# Substitutions in a minibinder against a putative cupin protein

The target is a putative cupin superfamily protein from Bacteroidota, and the sequence used may represent a single domain. Its site consists mainly of strands and loops, where aromatic and aliphatic side chains lie among charged ones. The binder is a helical miniprotein of 71 residues. All structures and outcomes are computed rather than measured, so every effect on binding is a prediction.

Target sequence: MKHETLKINEKEVEWNSWSKADEIEHSRKRVIAEEHINKLYCDIYEIKPGKANWPLHYHTCNEEIFYIIEGHGEVLADSGVLKVKPGDILRFPAGEKGVHQLRNTSDSETLKYLDIGTASLPDVVFMPADGRVLFFAGESGQDKVWSYEDL

Starting binder sequence: GERTAAEVVALLRSGKDLRKALRAALEFIARGPSRAEYDRVAEALAELFKKHPNDGQSEEFIKELEYARTI

Each round makes substitutions in the best binder so far, called the parent, and compares the variant with it.

## 1. R19->K

The R19->K variant is assessed first, and its predicted binding is on par with the parent's. In binder helix 2, arginine hydrogen-bonds to the backbone of target D150 and rests against L151. Lysine keeps the positive charge and touches both residues but lacks the hydrogen bond, at no apparent net cost. The parent is retained.

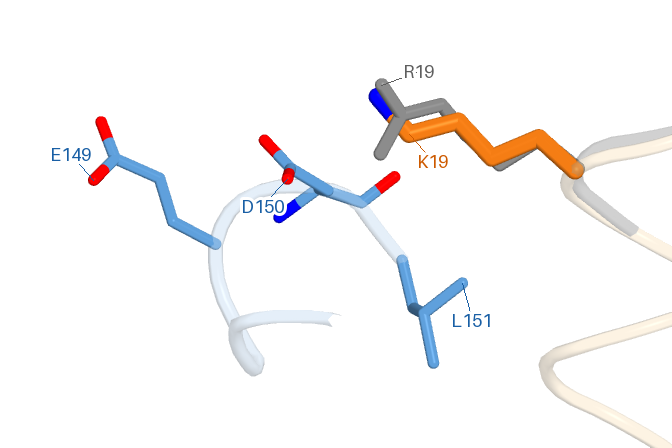
R19->K beside target E149, D150 and L151, with the old side chain gray, the new one orange and target residues blue. In every panel, a dashed line is a polar contact in that particular model; some don't hold up in repeat predictions, and the text doesn't count them.

## 2. F61->Q and I71->L

Together, F61->Q and I71->L are predicted to improve binding. In binder helix 4, glutamine touches target V145 as phenylalanine does. At the binder's C terminus, leucine keeps contact with target W54 and H57, trades a backbone hydrogen bond to H59 for packing, and also reaches V125 and F136. Binder A46 additionally meets target F135.

Leucine may fit this largely aromatic pocket better, but neither substitution is tested alone. Both are carried forward.

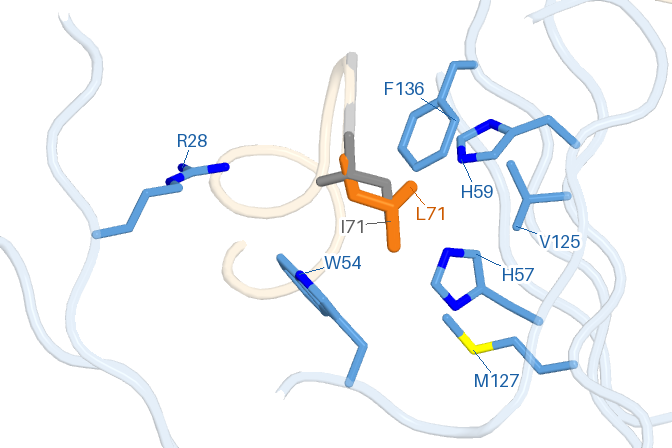
I71->L among target W54, H57, H59, V125 and F136.

## 3. R19->F and Y67->Q

With R19->F and Y67->Q, the binder is predicted to bind more weakly than the parent. Phenylalanine still touches target L151, but its side chain cannot hydrogen-bond to the D150 backbone. In helix 4, glutamine preserves tyrosine's hydrogen bonds to target H26 and R28 and adds one to N16, while losing the ring's packing against H26 and R28. Either substitution could be responsible, and neither is kept.

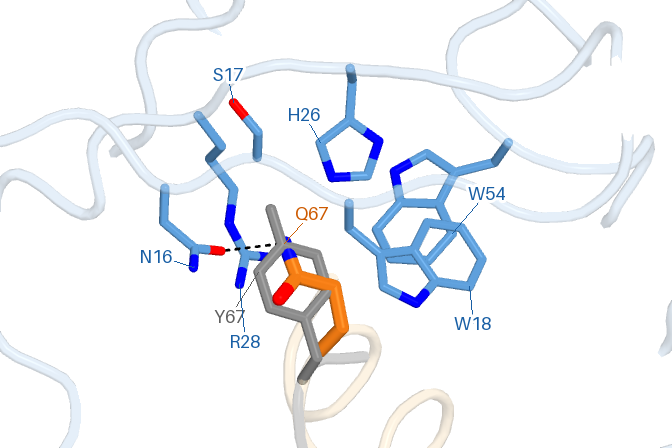
Y67->Q near target N16, W18, H26, R28 and W54.

## 4. R19->K

Assessed on the current parent, R19->K gives stronger predicted binding. Lysine now makes the same hydrogen bond as arginine to the backbone of target D150, although the contact with L151 disappears. These contacts do not explain the gain, and the contrast with round 1 suggests that any benefit depends on context. K19 enters the parent.

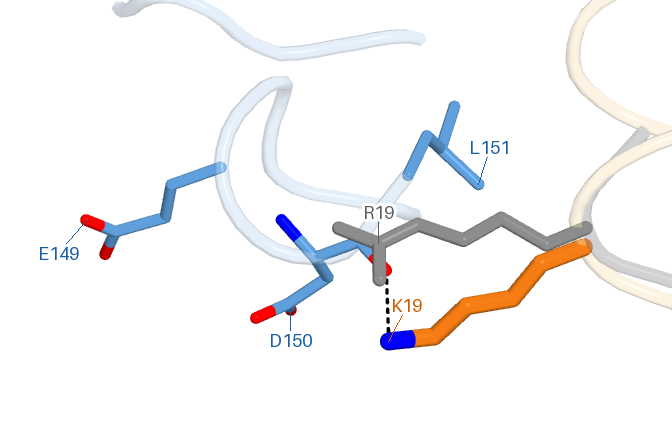
R19->K with target E149, D150 and L151.

## 5. E27->D

E27->D is expected to strengthen binding. Glutamate at this helix 2 position has no persistent partner on the target, whereas aspartate hydrogen-bonds to target Y148. Binder R23 and L26 also come to lie against Y148, and R23 against target L151. The shorter side chain may hold its carboxylate at a suitable distance from the tyrosine, helping the helix settle on the target's C-terminal segment. D27 is carried forward.

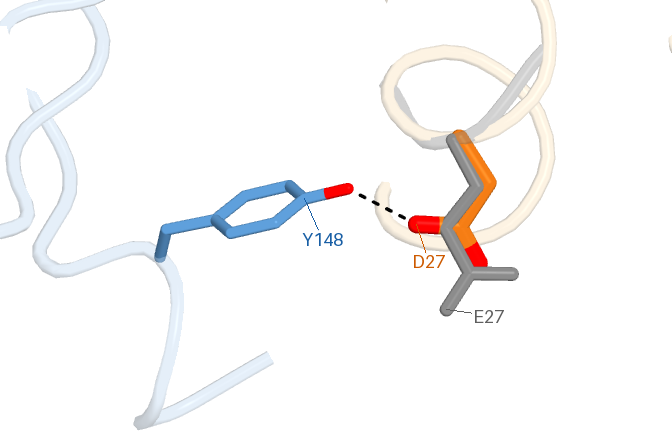
E27->D beside target Y148.

## 6. Q61->M and R69->Y

The binder carrying Q61->M and R69->Y is expected to bind more weakly than the parent. Methionine preserves the contact with target V145. In the binder's tail, tyrosine still touches target F136 but gives up arginine's salt bridge with D143 and hydrogen bonds to R30 and A137, engaging R28, E34, A119 and L121 instead. The lost charge pairing is a plausible cause, although the substitutions are not separated. Both are discarded.

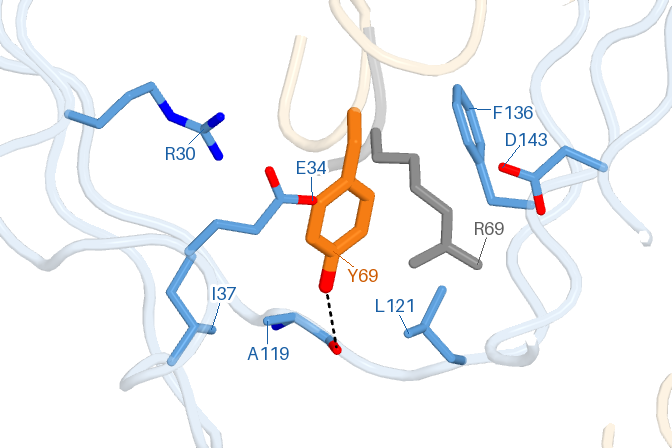
R69->Y among target R30, E34, A119, L121, F136 and D143.

## 7. K19->R

For the K19->R reversion, computed binding matches that of the parent. Both side chains hydrogen-bond to the backbone of target D150 and touch L151, while elsewhere binder Y38 loses a hydrogen bond to target T60. The two basic residues appear interchangeable in this background, and K19 stays.

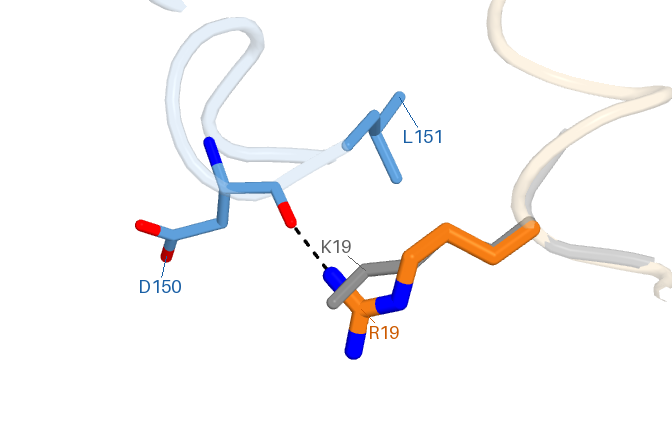
K19->R beside target D150 and L151.

## 8. K50->L

K50->L is predicted to make no difference to binding. Lysine in binder helix 3 lies against target Q142, which the shorter, uncharged leucine only grazes. This loop contact therefore seems to contribute little, and the parent is unchanged.

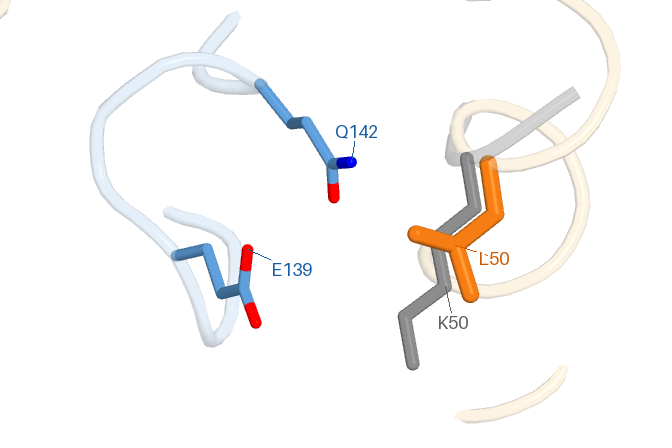
K50->L near target E139 and Q142.

## 9. R23->F

With R23->F, the binder is predicted to bind far more weakly than the parent. Arginine in helix 2 lies against target Y148 and L151 and hydrogen-bonds to the L151 backbone, whereas phenylalanine finds no lasting contact. Binder L26 and D27 also lose their hold on target Y148.

A rigid ring without a hydrogen-bond donor apparently cannot replace arginine, and the disruption of its neighbors may account for the size of the effect. R23 is retained.

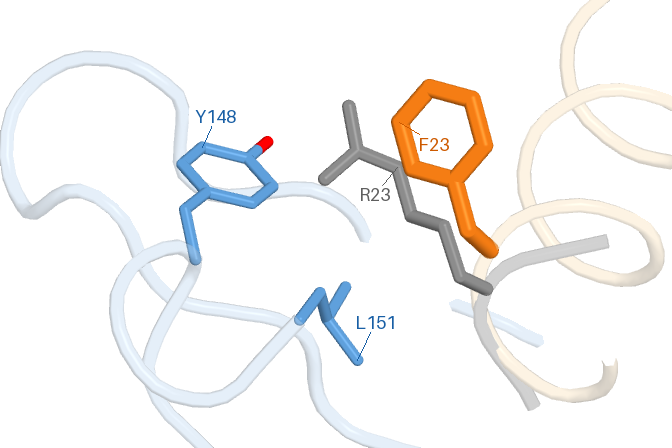
R23->F with target Y148 and L151.

## 10. A30->L and E64->D

The variant combining A30->L and E64->D shows weaker modeled binding than the parent. In helix 2, leucine extends alanine's contact with target F126 to Y58 and Y148. In helix 4, aspartate keeps the salt bridge to target K20 and hydrogen-bonds to W18, but loses glutamate's packing against both and its salt bridge to R132. Reduced reach at position 64 or added bulk at position 30 could be the cause. Neither substitution is kept.

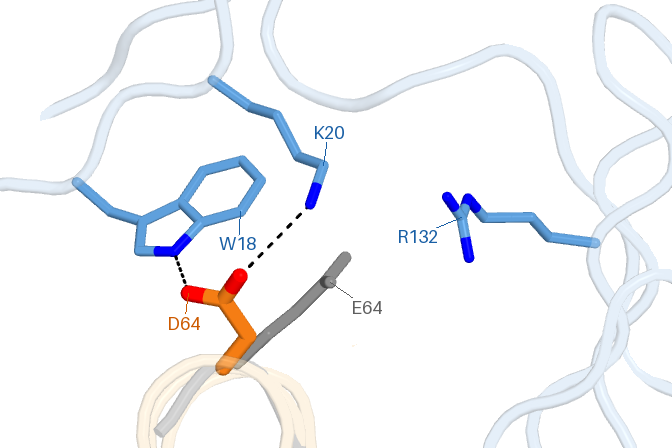
E64->D among target W18, K20 and R132.

## 11. L22->T

L22->T is predicted to improve binding. Threonine is smaller and more polar than leucine, yet both touch target W146 and L151 from helix 2. Elsewhere, binder R69 ceases to pack against target D143. The contacts offer no clear reason for the predicted improvement. T22 joins the parent.

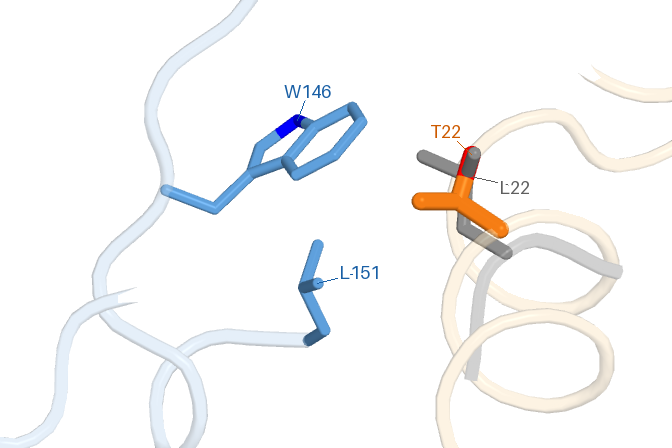
L22->T beside target W146 and L151.

## 12. T22->S and T70->Q

A binder with T22->S and T70->Q is expected to bind about as strongly as the parent. Serine, lacking threonine's methyl group, keeps target W146 but loses L151. In the tail, Q70 still touches target Y41, hydrogen-bonds to R30 through its own backbone and also reaches A119. The changes may be individually minor or may cancel, and neither is adopted.

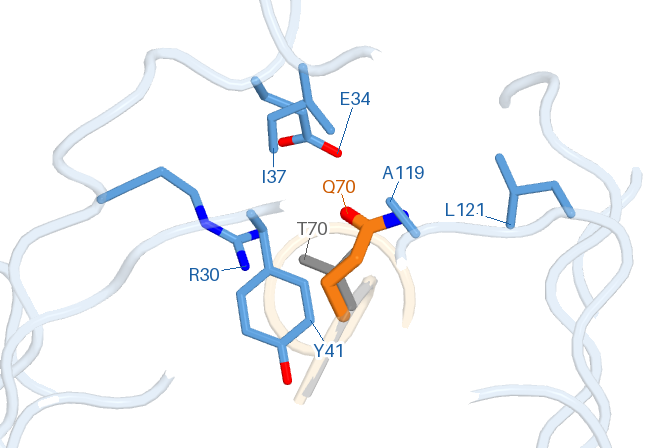
T70->Q near target R30, Y41 and A119.

## 13. N54->D

Predicted binding of the N54->D variant is comparable to the parent's. Asparagine, in the loop before binder helix 4, only brushes target G141 and K144, and aspartate makes no stable contact. Target K144 gains a salt bridge with binder D55 but loses a hydrogen bond with the backbone of binder H52, possibly an even exchange. The parent stands.

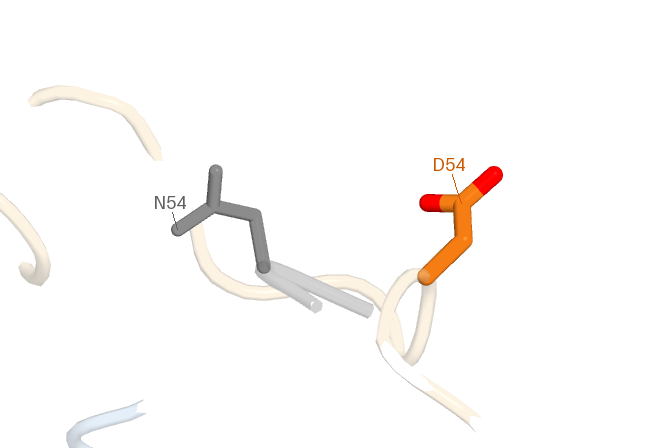
N54->D, with the old binder superimposed on the new pose and no target residue near enough to draw.

## 14. Y67->E

Y67->E is expected to leave binding unchanged. Glutamate loses the ring's packing against target H26 and R28 but still touches W18 and W54, and it adds a salt bridge with R28 and a hydrogen bond to N16. Pairing with the target arginine may compensate for the lost packing. Y67 remains in the parent.

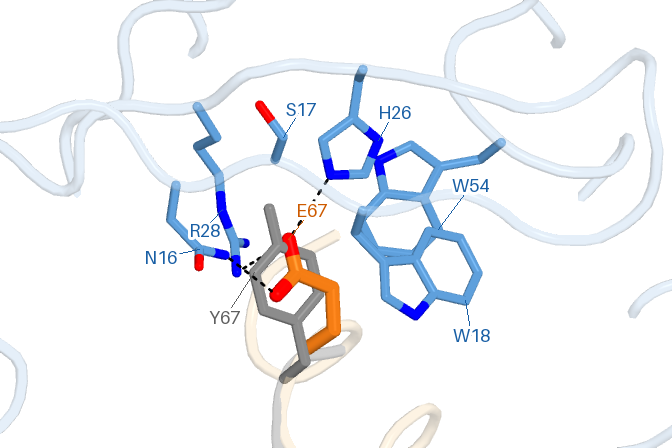
Y67->E among target N16, W18, H26, R28 and W54.

## 15. Y67->I

With Y67->I, the binder is computed to bind about as well as the parent. Isoleucine packs only against target W18 and loses the hydrogen bond to H26, while its backbone bonds to R30 as well as R28. The aromatic ring thus appears dispensable, though replacing it brings no gain, and the parent is kept.

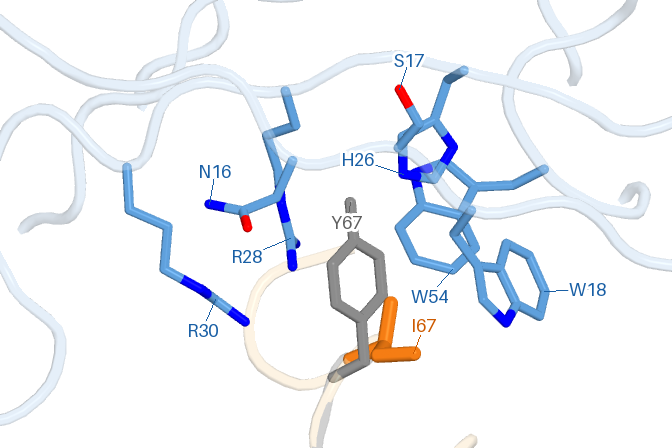
Y67->I near target W18, H26, R28, R30 and W54.

## 16. L26->F

For the L26->F variant, modeled binding is level with the parent's. Leucine in helix 2 sits against target V133, W146 and Y148, and phenylalanine additionally reaches V124, F135 and L151. This hydrophobic patch seems to accommodate the ring, but leucine may already bury it adequately. L26 is retained.

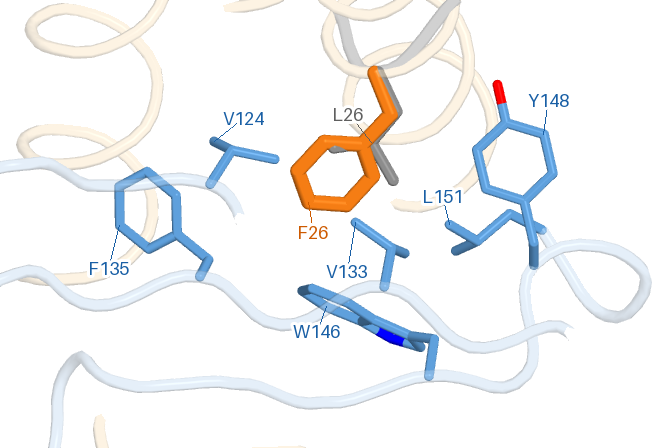
L26->F among target V124, V133, F135, W146, Y148 and L151.

## 17. T70->G

T70->G is not expected to alter binding. Threonine hydrogen-bonds to target R30 and touches Y41, whereas glycine, with no side chain, makes only marginal contact with these and with R28 and D43. As round 12 also suggests, this tail side chain seems to matter little. The substitution is not carried forward.

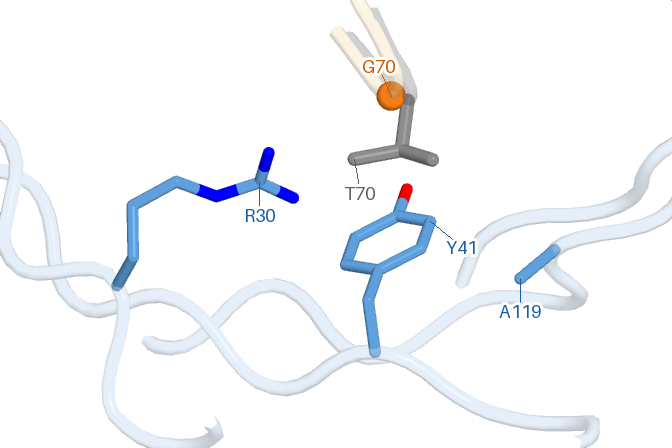
T70->G near target R30, Y41 and A119.

## 18. R23->Y and K50->M

The binder bearing R23->Y and K50->M is predicted to bind more weakly than the parent. Tyrosine merely skims target Y148, losing arginine's hydrogen bonds to the Y148 and L151 backbones. Binder K19 also releases target D150, and binder T22 leaves target W146 and L151. Methionine exchanges lysine's contact with target Q142 for F135 and A137, and its backbone bonds to K144.

The resemblance to round 9 points toward the loss of R23, although a contribution from M50 cannot be excluded. Neither is kept.

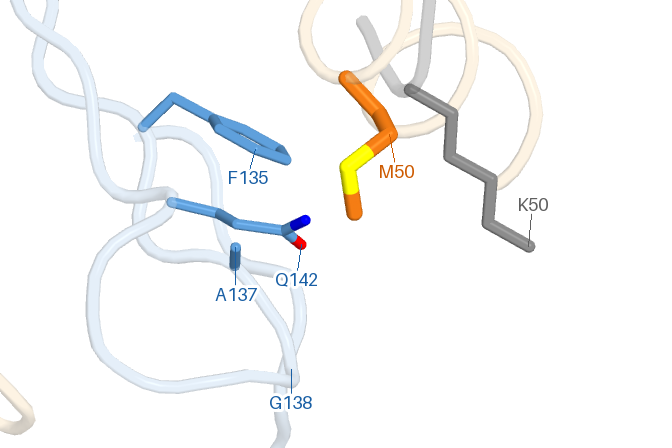
K50->M near target F135, A137, G138 and Q142, with the old binder superimposed on the new pose.

## The best design and what the target favors

The best design is the round 11 variant, which carries R19->K, L22->T, E27->D, F61->Q and I71->L. Its predicted binding is far better than that of the starting binder, and its interface is modeled with confidence.

Final binder sequence: GERTAAEVVALLRSGKDLKKATRAALDFIARGPSRAEYDRVAEALAELFKKHPNDGQSEEQIKELEYARTL

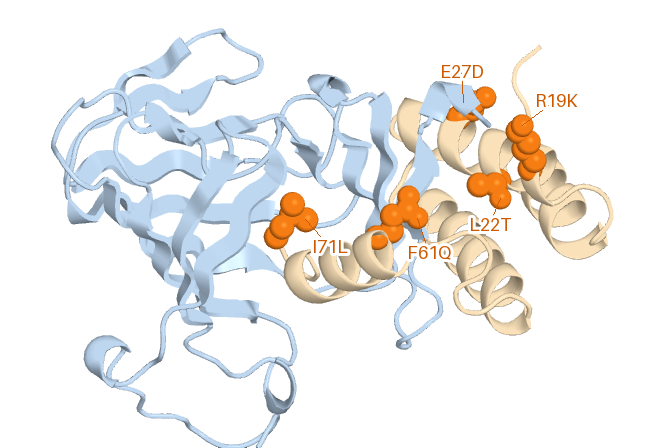
The whole final complex, with the target pale blue, the binder pale orange and side chains that differ from the start shown as orange spheres.

The predictions most clearly favor a helix 2 that holds the target's C-terminal segment. Binder R23 hydrogen-bonds to the target backbone there, the short acidic D27 engages target Y148, and lysine or arginine at position 19 reaches the backbone of target D150. Position 26 accepts either hydrophobic residue tried, and threonine is preferred to leucine at position 22.

In helix 4 and the tail, the favored design places binder L71 against target W54, V125 and F136, a choice supported only together with Q61. It also keeps long charged side chains, with binder E64 facing target K20 and R132, and binder R69 facing target D143. Binder Y38, F49 and L65 supply further packing but remain untested.

The predictions argue most strongly against an aromatic residue at binder position 23. They also disfavor the pairs F19 with Q67, M61 with Y69, and L30 with D64. Positions 50, 54, 67 and 70 tolerate the single substitutions tried, and added contacts alone do not ensure stronger predicted binding.